The surface this nanobody covers is a patch of short strands and neighboring loops, where hydrophobic side chains lie among charged ones. It belongs to a bacterial toxin 24 domain-containing protein, and the sequence shown may be a single domain of it. All structures and binding outcomes here are computed predictions, not laboratory measurements.

Target sequence: MKNSEYKALHDLPKKTKSTHLLCAANGQQANYDGFALLEPSNTFKVIQNRKGHRRTNCLSYMLFHHKSEKMIRIDLNGKPHEGVATPHVHIFDDQHQNGQHAIPLTNLVNYNCTDEIVTSLMEFLKYNNFEISDITIEQPLI

Starting binder sequence: EVQLVESGGGLVQAGGSLRLSCVASGIILELEVIAWYRQPPGNERDWVATIYKDRTGYADSVKGRFTVSRDNAKNTLYLQMNSLEPEDTATYYCWDVLRDIWGQGTLVTVSS

Co-folded model of the target and the binder:
Amino acid sequence: MKNSEYKALHDLPKKTKSTHLLCAANGQQANYDGFALLEPSNTFKVIQNRKGHRRTNCLSYMLFHHKSEKMIRIDLNGKPHEGVATPHVHIFDDQHQNGQHAIPLTNLVNYNCTDEIVTSLMEFLKYNNFEISDITIEQPLI
Amino acid sequence: EVQLVESGGGLVQAGGSLRLSCVASGIILELEVIAWYRQPPGNERDWVATIYKDRTGYADSVKGRFTVSRDNAKNTLYLQMNSLEPEDTATYYCWDVLRDIWGQGTLVTVSS
């Protein structure tokens, strides 16, 4: 998408449909549906992804607008992308070649680079302008 | 059961004012994301305004002319419509966003 469109969607205040969010089980993913708080026809989807072949510590986040329009991916661990080590960010706008280029996560001002599954989910929601005051996040039981 | 009932629609001249009401039962409006939508004749439903707690949002076409408010004691949502234009002619609905529950609507006709 255009950088201006990305920024407009990013800046929309958002709310998740549920206030009780369960993190993905180890090796799985979880999806959280959301919407623009004051323009509710603008829908979003957050994915917490813990899938990995032989690794149990894979962690990444994705935000979609509507069904399939990618906005941003944050990879908290994993292999470097074009020489950019994790944690890194892919922004799906025309200033970042629609997500083909990664930037270091430290380039996001005041972003907490933790890989803890509860705190990192809250940080991703907060960065993307989700309402977080009513949200509780629970770890799955093993 | 959750129900939303709109009222206050009618015929009004351009430049006039009208106040719509949405009375809720089975939910507490103060705790919900509630929106006003409108459906012009032969068209799709368009977003008008949203209220959540103390926060409000408006479509650009109504900003400065329409005001959404809530009376918590009466569990009632209001839409104050000022400086009405013929283009505001529509059936107006209130919507509980999370429950996906619509009222039956109230017709507003703005004549020239």

Each round makes one edit to the current lead, the best binder so far. Round 1 changes Ile34 to Met in CDR1, the first of the nanobody's three variable loops, where Ile34 has no stable contact with the target. The edit is computed to be neutral. Methionine finds no partner either, and Ile34 stays.

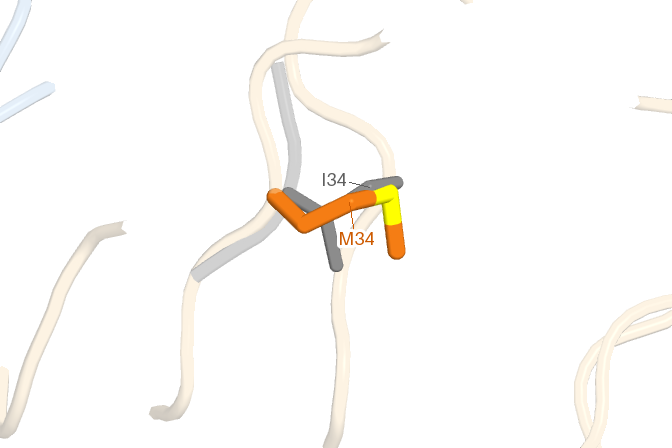
Ile34 to Met, with the old side chain gray and the new one orange; target residues, blue in these close-ups, are here too distant to draw. In every panel, a dashed line is a polar contact in that particular model; the discussion ignores those that don't recur across predictions.

Round 2 changes Glu32 to Ser, at another CDR1 position without a lasting target contact. This is predicted to be advantageous, and the variant becomes the current lead. Serine also has no stable partner, and binder Leu98 loses touch with target Lys17, so the contacts do not explain the gain.

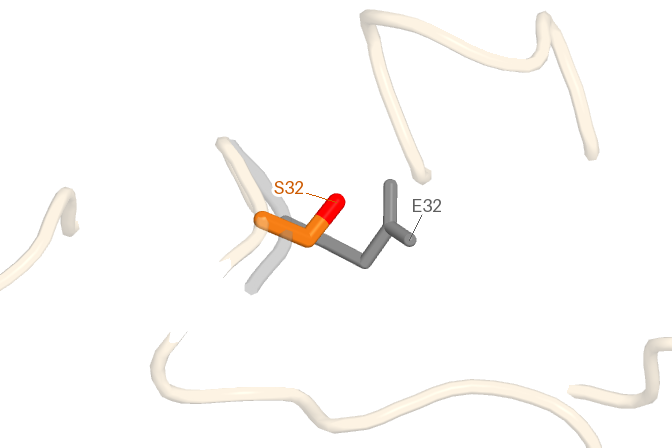
Glu32 to Ser, with no target residue near enough to draw.

In round 3 the edit is Tyr52 to Trp in CDR2, where the tyrosine rests against target Leu37. It is predicted to be tolerated, without gain, so Tyr52 remains. Tryptophan keeps Leu37 and reaches target Glu131, while binder Arg55 comes away from target Leu38. The two effects may cancel.

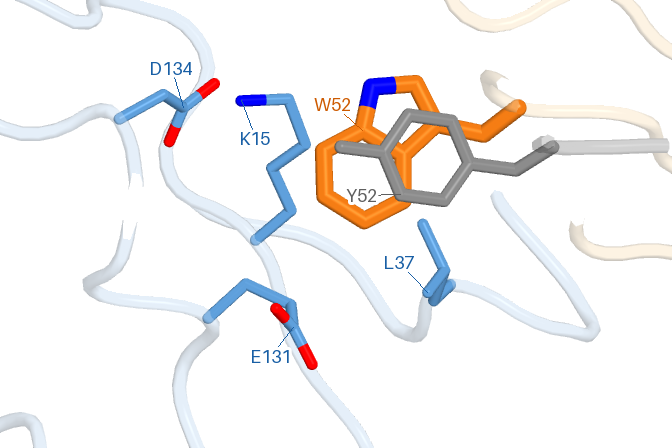
Tyr52 to Trp beside target Lys15, Leu37, Glu131 and Asp134.

Binder Ala35, in CDR1, just grazes target Pro40. Round 4 changes Ala35 to Asn, which is computed to be strongly unfavorable and is dropped. The binder can no longer be placed reliably on the target, perhaps because a larger, polar group fits poorly beside the proline ring.

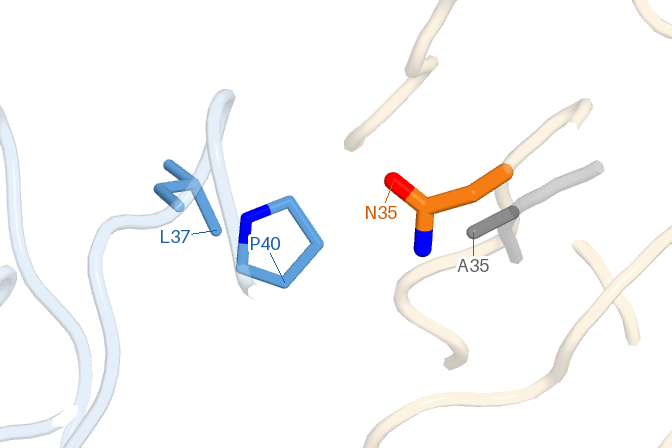
Ala35 to Asn near target Leu37 and Pro40.

Round 5 changes Tyr52 to Pro, replacing the ring that lies on target Leu37. The edit is predicted to be severely damaging, and tyrosine is retained. No dependable complex emerges. Proline offers no aromatic surface and constrains the backbone, and either could disturb CDR2.

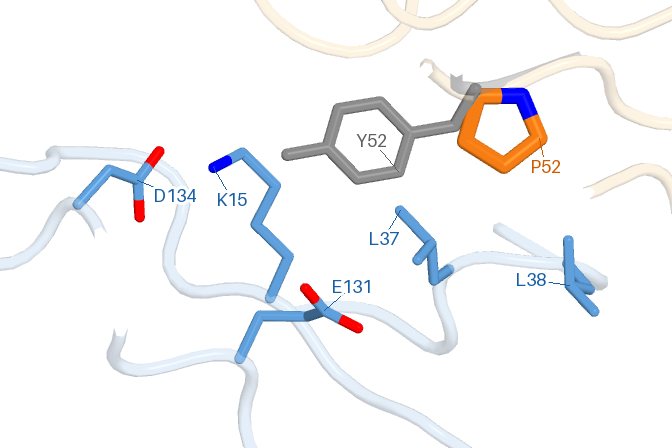
Tyr52 to Pro with target Lys15, Leu37, Leu38, Glu131 and Asp134.

Round 6 returns to the light contact with target Pro40, changing Ala35 to Val. The result is computed to be unfavorable, so alanine stays. Valine sits firmly against Pro40, and binder Leu98 regains target Lys17. More contact need not mean a better fit: the added methyl groups may crowd the proline.

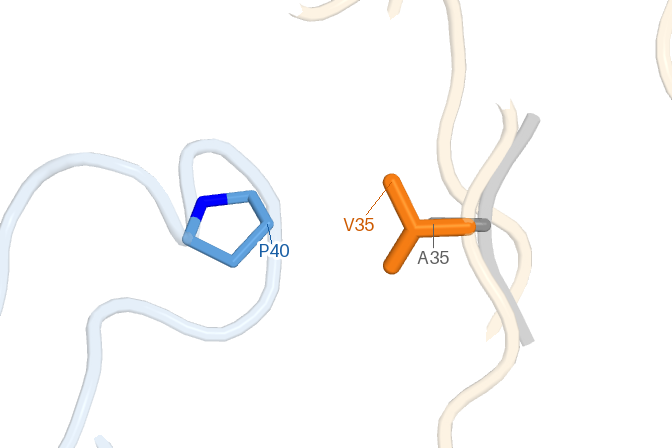
Ala35 to Val next to target Pro40.

In CDR3, binder Leu98 lies against target Lys15 and Phe35. Round 7 changes Leu98 to Trp, an edit predicted to be highly damaging and not kept. The binding mode becomes uncertain, which suggests that the rigid indole is too bulky for this site.

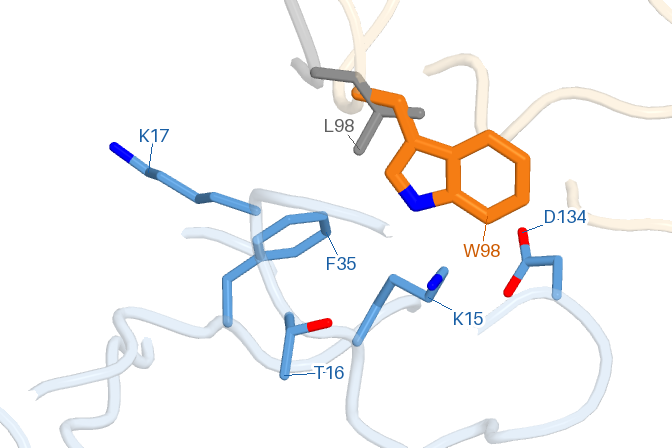
Leu98 to Trp among target Lys15, Thr16, Lys17, Phe35 and Asp134.

Round 8 changes the adjacent Val97 to Trp, where valine contacts target Phe35 and Pro40. This is computed to be strongly unfavorable, and Val97 remains. No trustworthy arrangement of the two proteins is found, plausibly because valine already fills the available space.

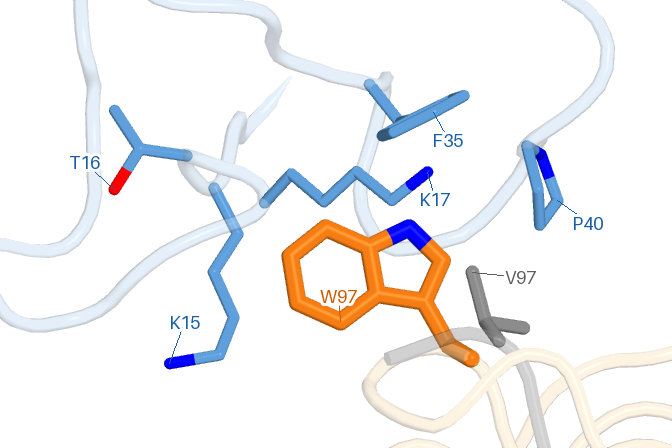
Val97 to Trp with target Lys15, Thr16, Lys17, Phe35 and Pro40.

With Ala35 to Asp, round 9 puts a charge where a methyl group brushes target Pro40. The edit is predicted to be severely damaging and is discarded. As with asparagine, the complex is poorly defined. A carboxylate here would probably shed water without gaining a compensating partner.

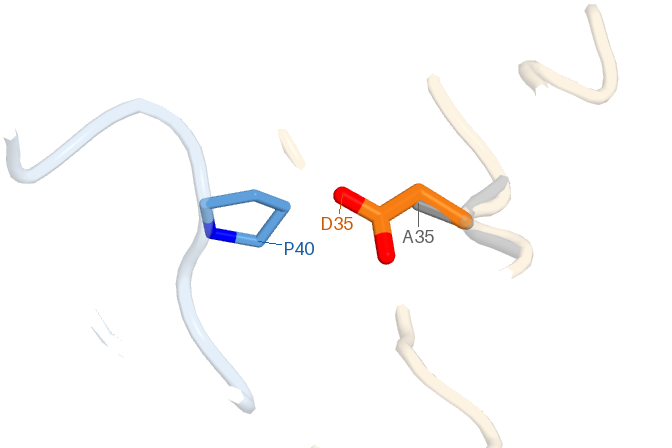
Ala35 to Asp near target Pro40, with the variant laid onto the earlier design's pose.

Round 10 changes Thr56 to Asn in CDR2, where threonine makes glancing contact with target Leu38. Predicted binding is essentially unchanged, and Thr56 stays. Asparagine touches Leu38 just as lightly, as might be expected at the rim of an interface.

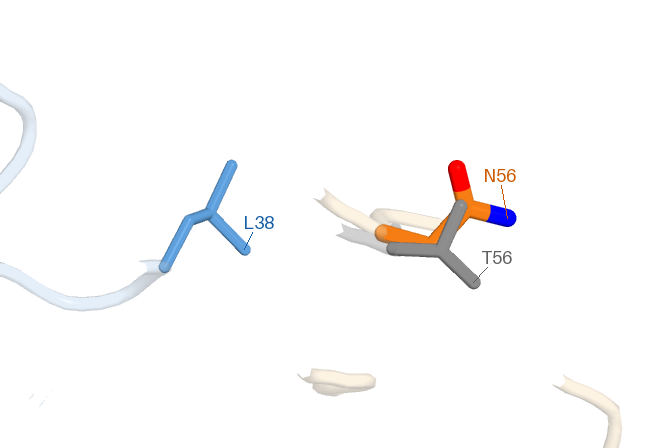
Thr56 to Asn beside target Leu38.

Round 11 changes Leu98 to Met, again replacing the side chain that meets target Lys15 and Phe35. The edit is computed to be favorable, and Met98 joins Ser32 in the current lead. Methionine keeps both partners and adds target Lys17. Its flexible, unbranched chain may adapt well to the phenyl ring and the hydrocarbon stems of the lysines.

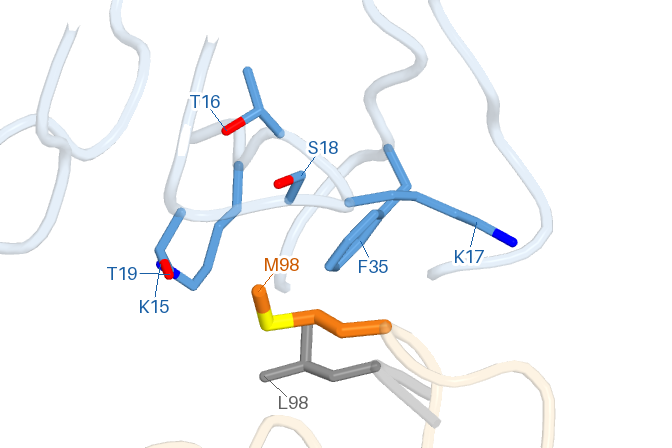
Leu98 to Met with target Lys15 through Thr19 and Phe35.

Met98 now spans target Lys15, Lys17 and Phe35, and round 12 changes Met98 to Thr. This is predicted to be damaging, so methionine is retained. Threonine holds only Phe35, probably because it is too short to reach the lysines.

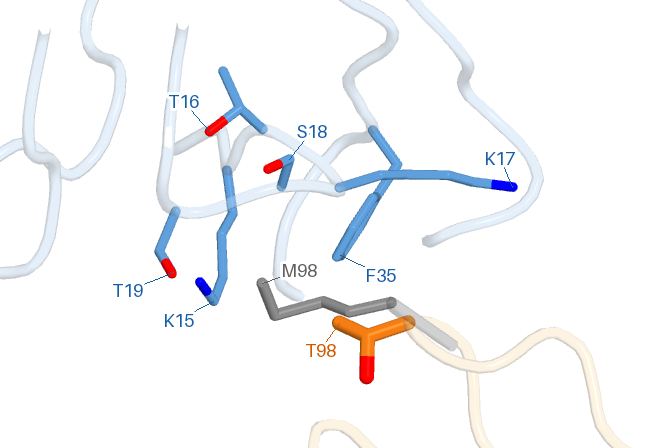
Met98 to Thr with target Lys15 through Thr19 and Phe35.

In the current lead, Thr50 of CDR2 sits against target Pro40. Round 13 changes Thr50 to Phe, which is computed to be strongly unfavorable and is set aside. The variant has no well-defined position on the target. A phenyl ring likely needs more room than this loop of the target leaves.

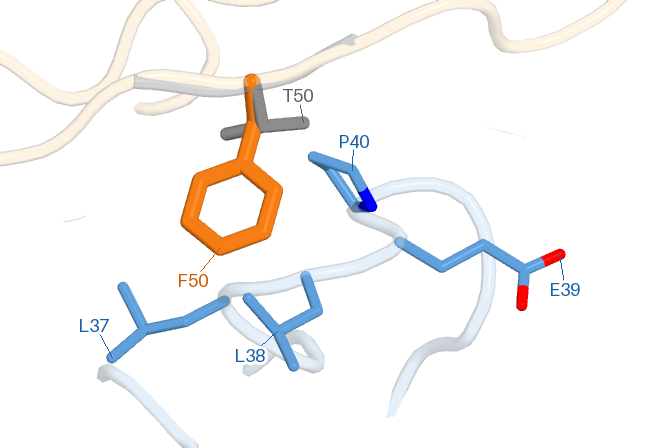
Thr50 to Phe by target Leu37 through Pro40, with the variant laid onto the earlier design's pose.

Round 14 changes Thr50 to Leu at the same contact with target Pro40. It too is predicted to be severely damaging, and Thr50 stays. Leucine contacts target Leu37 and Pro40, but the binder's framework residue Tyr37 loses its hydrogen bond to the backbone of target Ser41. Extra bulk may push the surfaces out of register.

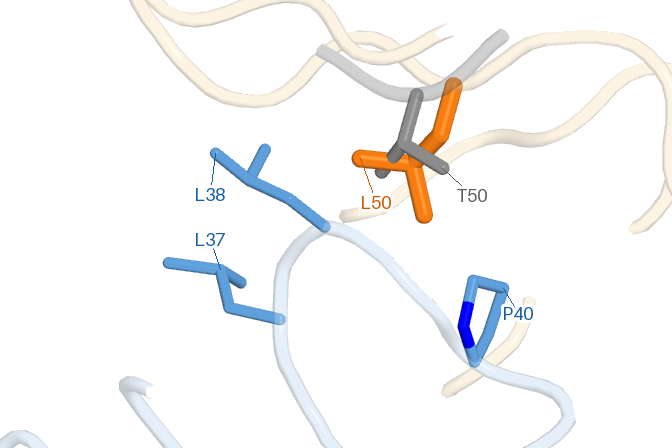
Thr50 to Leu with target Leu37, Leu38 and Pro40.

Round 15 repeats Tyr52 to Trp, now with Met98 present and the tyrosine still on target Leu37. This time the edit is predicted to be advantageous, and it enters the current lead. Tryptophan contacts target Lys15 as well as Leu37 and Glu131. Elsewhere, binder Tyr37 settles against target Ser41, binder Thr50 gains a hydrogen bond to the backbone of target Leu38, and binder Trp47 loses target Pro40. Only position 98 distinguishes this variant from that of round 3. Since Met98 and Trp52 both touch Lys15, methionine may help position that lysine against the indole.

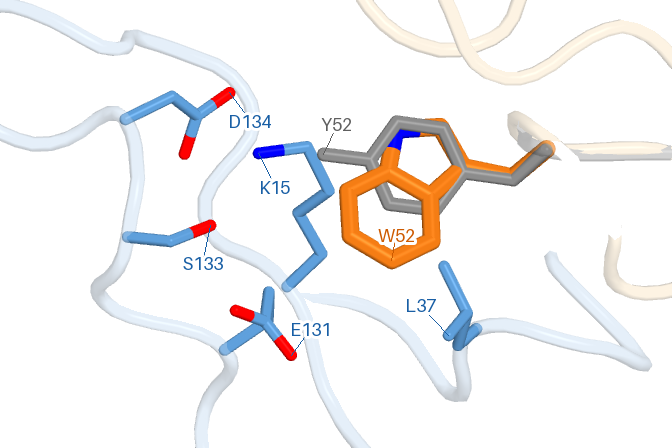
Tyr52 to Trp among target Lys15, Leu37, Glu131, Ser133 and Asp134.

Round 16 changes Thr56 to Ile, where threonine skims target Leu38. The edit is predicted to be tolerated but brings no benefit and is not adopted. Isoleucine has no stable contact, and the bond from binder Thr50 to Leu38 disappears, suggesting that this bond alone is not decisive.

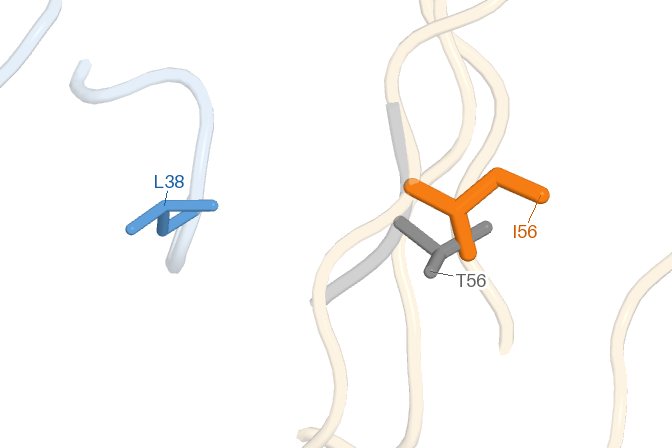
Thr56 to Ile beside target Leu38.

In round 17 the edit is Val97 to Phe, at the contact with target Phe35 and Pro40. It is computed to be highly unfavorable, and valine is kept. As with tryptophan, no reliable complex results, consistent with a space too tight for aromatic rings.

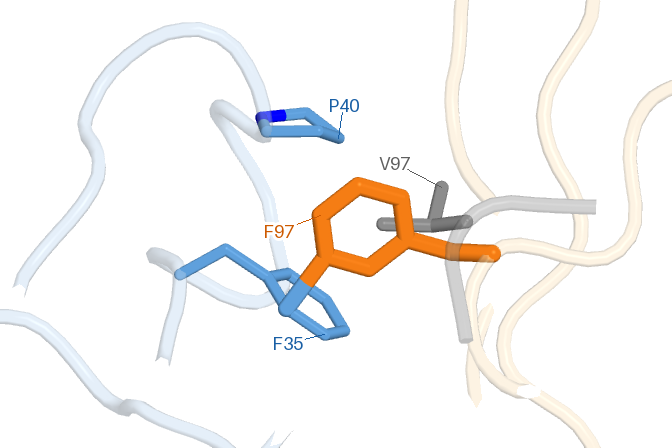
Val97 to Phe with target Phe35 and Pro40.

Round 18 changes Met98 to Ile. In the current lead, methionine touches target Lys15 and Phe35, though no longer Lys17. The edit is predicted to be damaging, so Met98 stays. Isoleucine retains only Phe35, and binder Thr50 loses its bond to target Leu38. Like threonine, isoleucine branches close to the backbone, which may keep it from reaching Lys15.

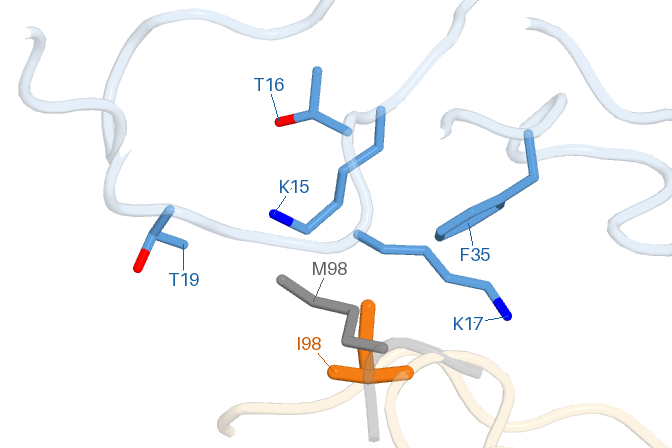
Met98 to Ile with target Lys15, Thr16, Lys17, Thr19 and Phe35.

The best design overall comes from round 15 and carries Glu32 to Ser, Tyr52 to Trp and Leu98 to Met. It is computed to be far more favorable than the start, with moderate confidence in the predicted interface.

Final binder sequence: EVQLVESGGGLVQAGGSLRLSCVASGIILELSVIAWYRQPPGNERDWVATIWKDRTGYADSVKGRFTVSRDNAKNTLYLQMNSLEPEDTATYYCWDVMRDIWGQGTLVTVSS

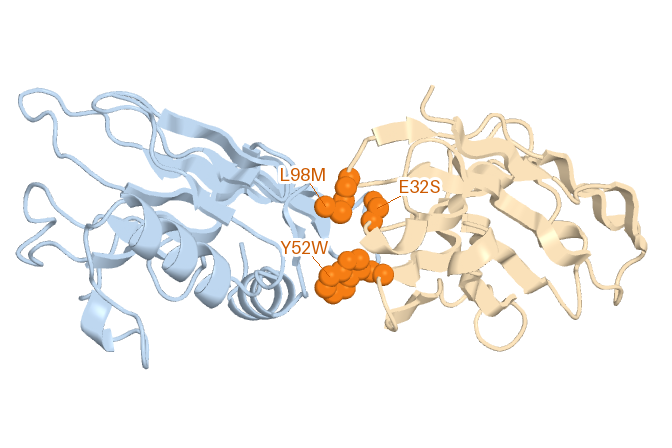
The final complex, with the target pale blue, the binder pale orange and the side chains that differ from the start as orange spheres.

The predictions favor a binder that covers target Lys15, Phe35 and the Leu37 to Ser41 loop with closely sized, mostly hydrophobic side chains. Binder position 98 does best with long, unbranched methionine. Position 52 suits an aromatic ring, with tryptophan ahead of tyrosine once Met98 is present. Serine is preferred to glutamate at position 32, for reasons the contacts do not reveal. Binder Val33, Trp47 and Trp95 add nonpolar contact, and binder Tyr37 hydrogen bonds to target Ser41, though none of these was varied.

Around target Pro40, the predictions favor keeping the binder's small Ala35, Thr50 and Val97, since every larger replacement tried there fares worse. They weigh especially against polar or charged groups at position 35, bulky side chains at 50 and aromatic rings at 97. They also disfavor proline at 52, and either tryptophan or a side chain branched near the backbone at 98.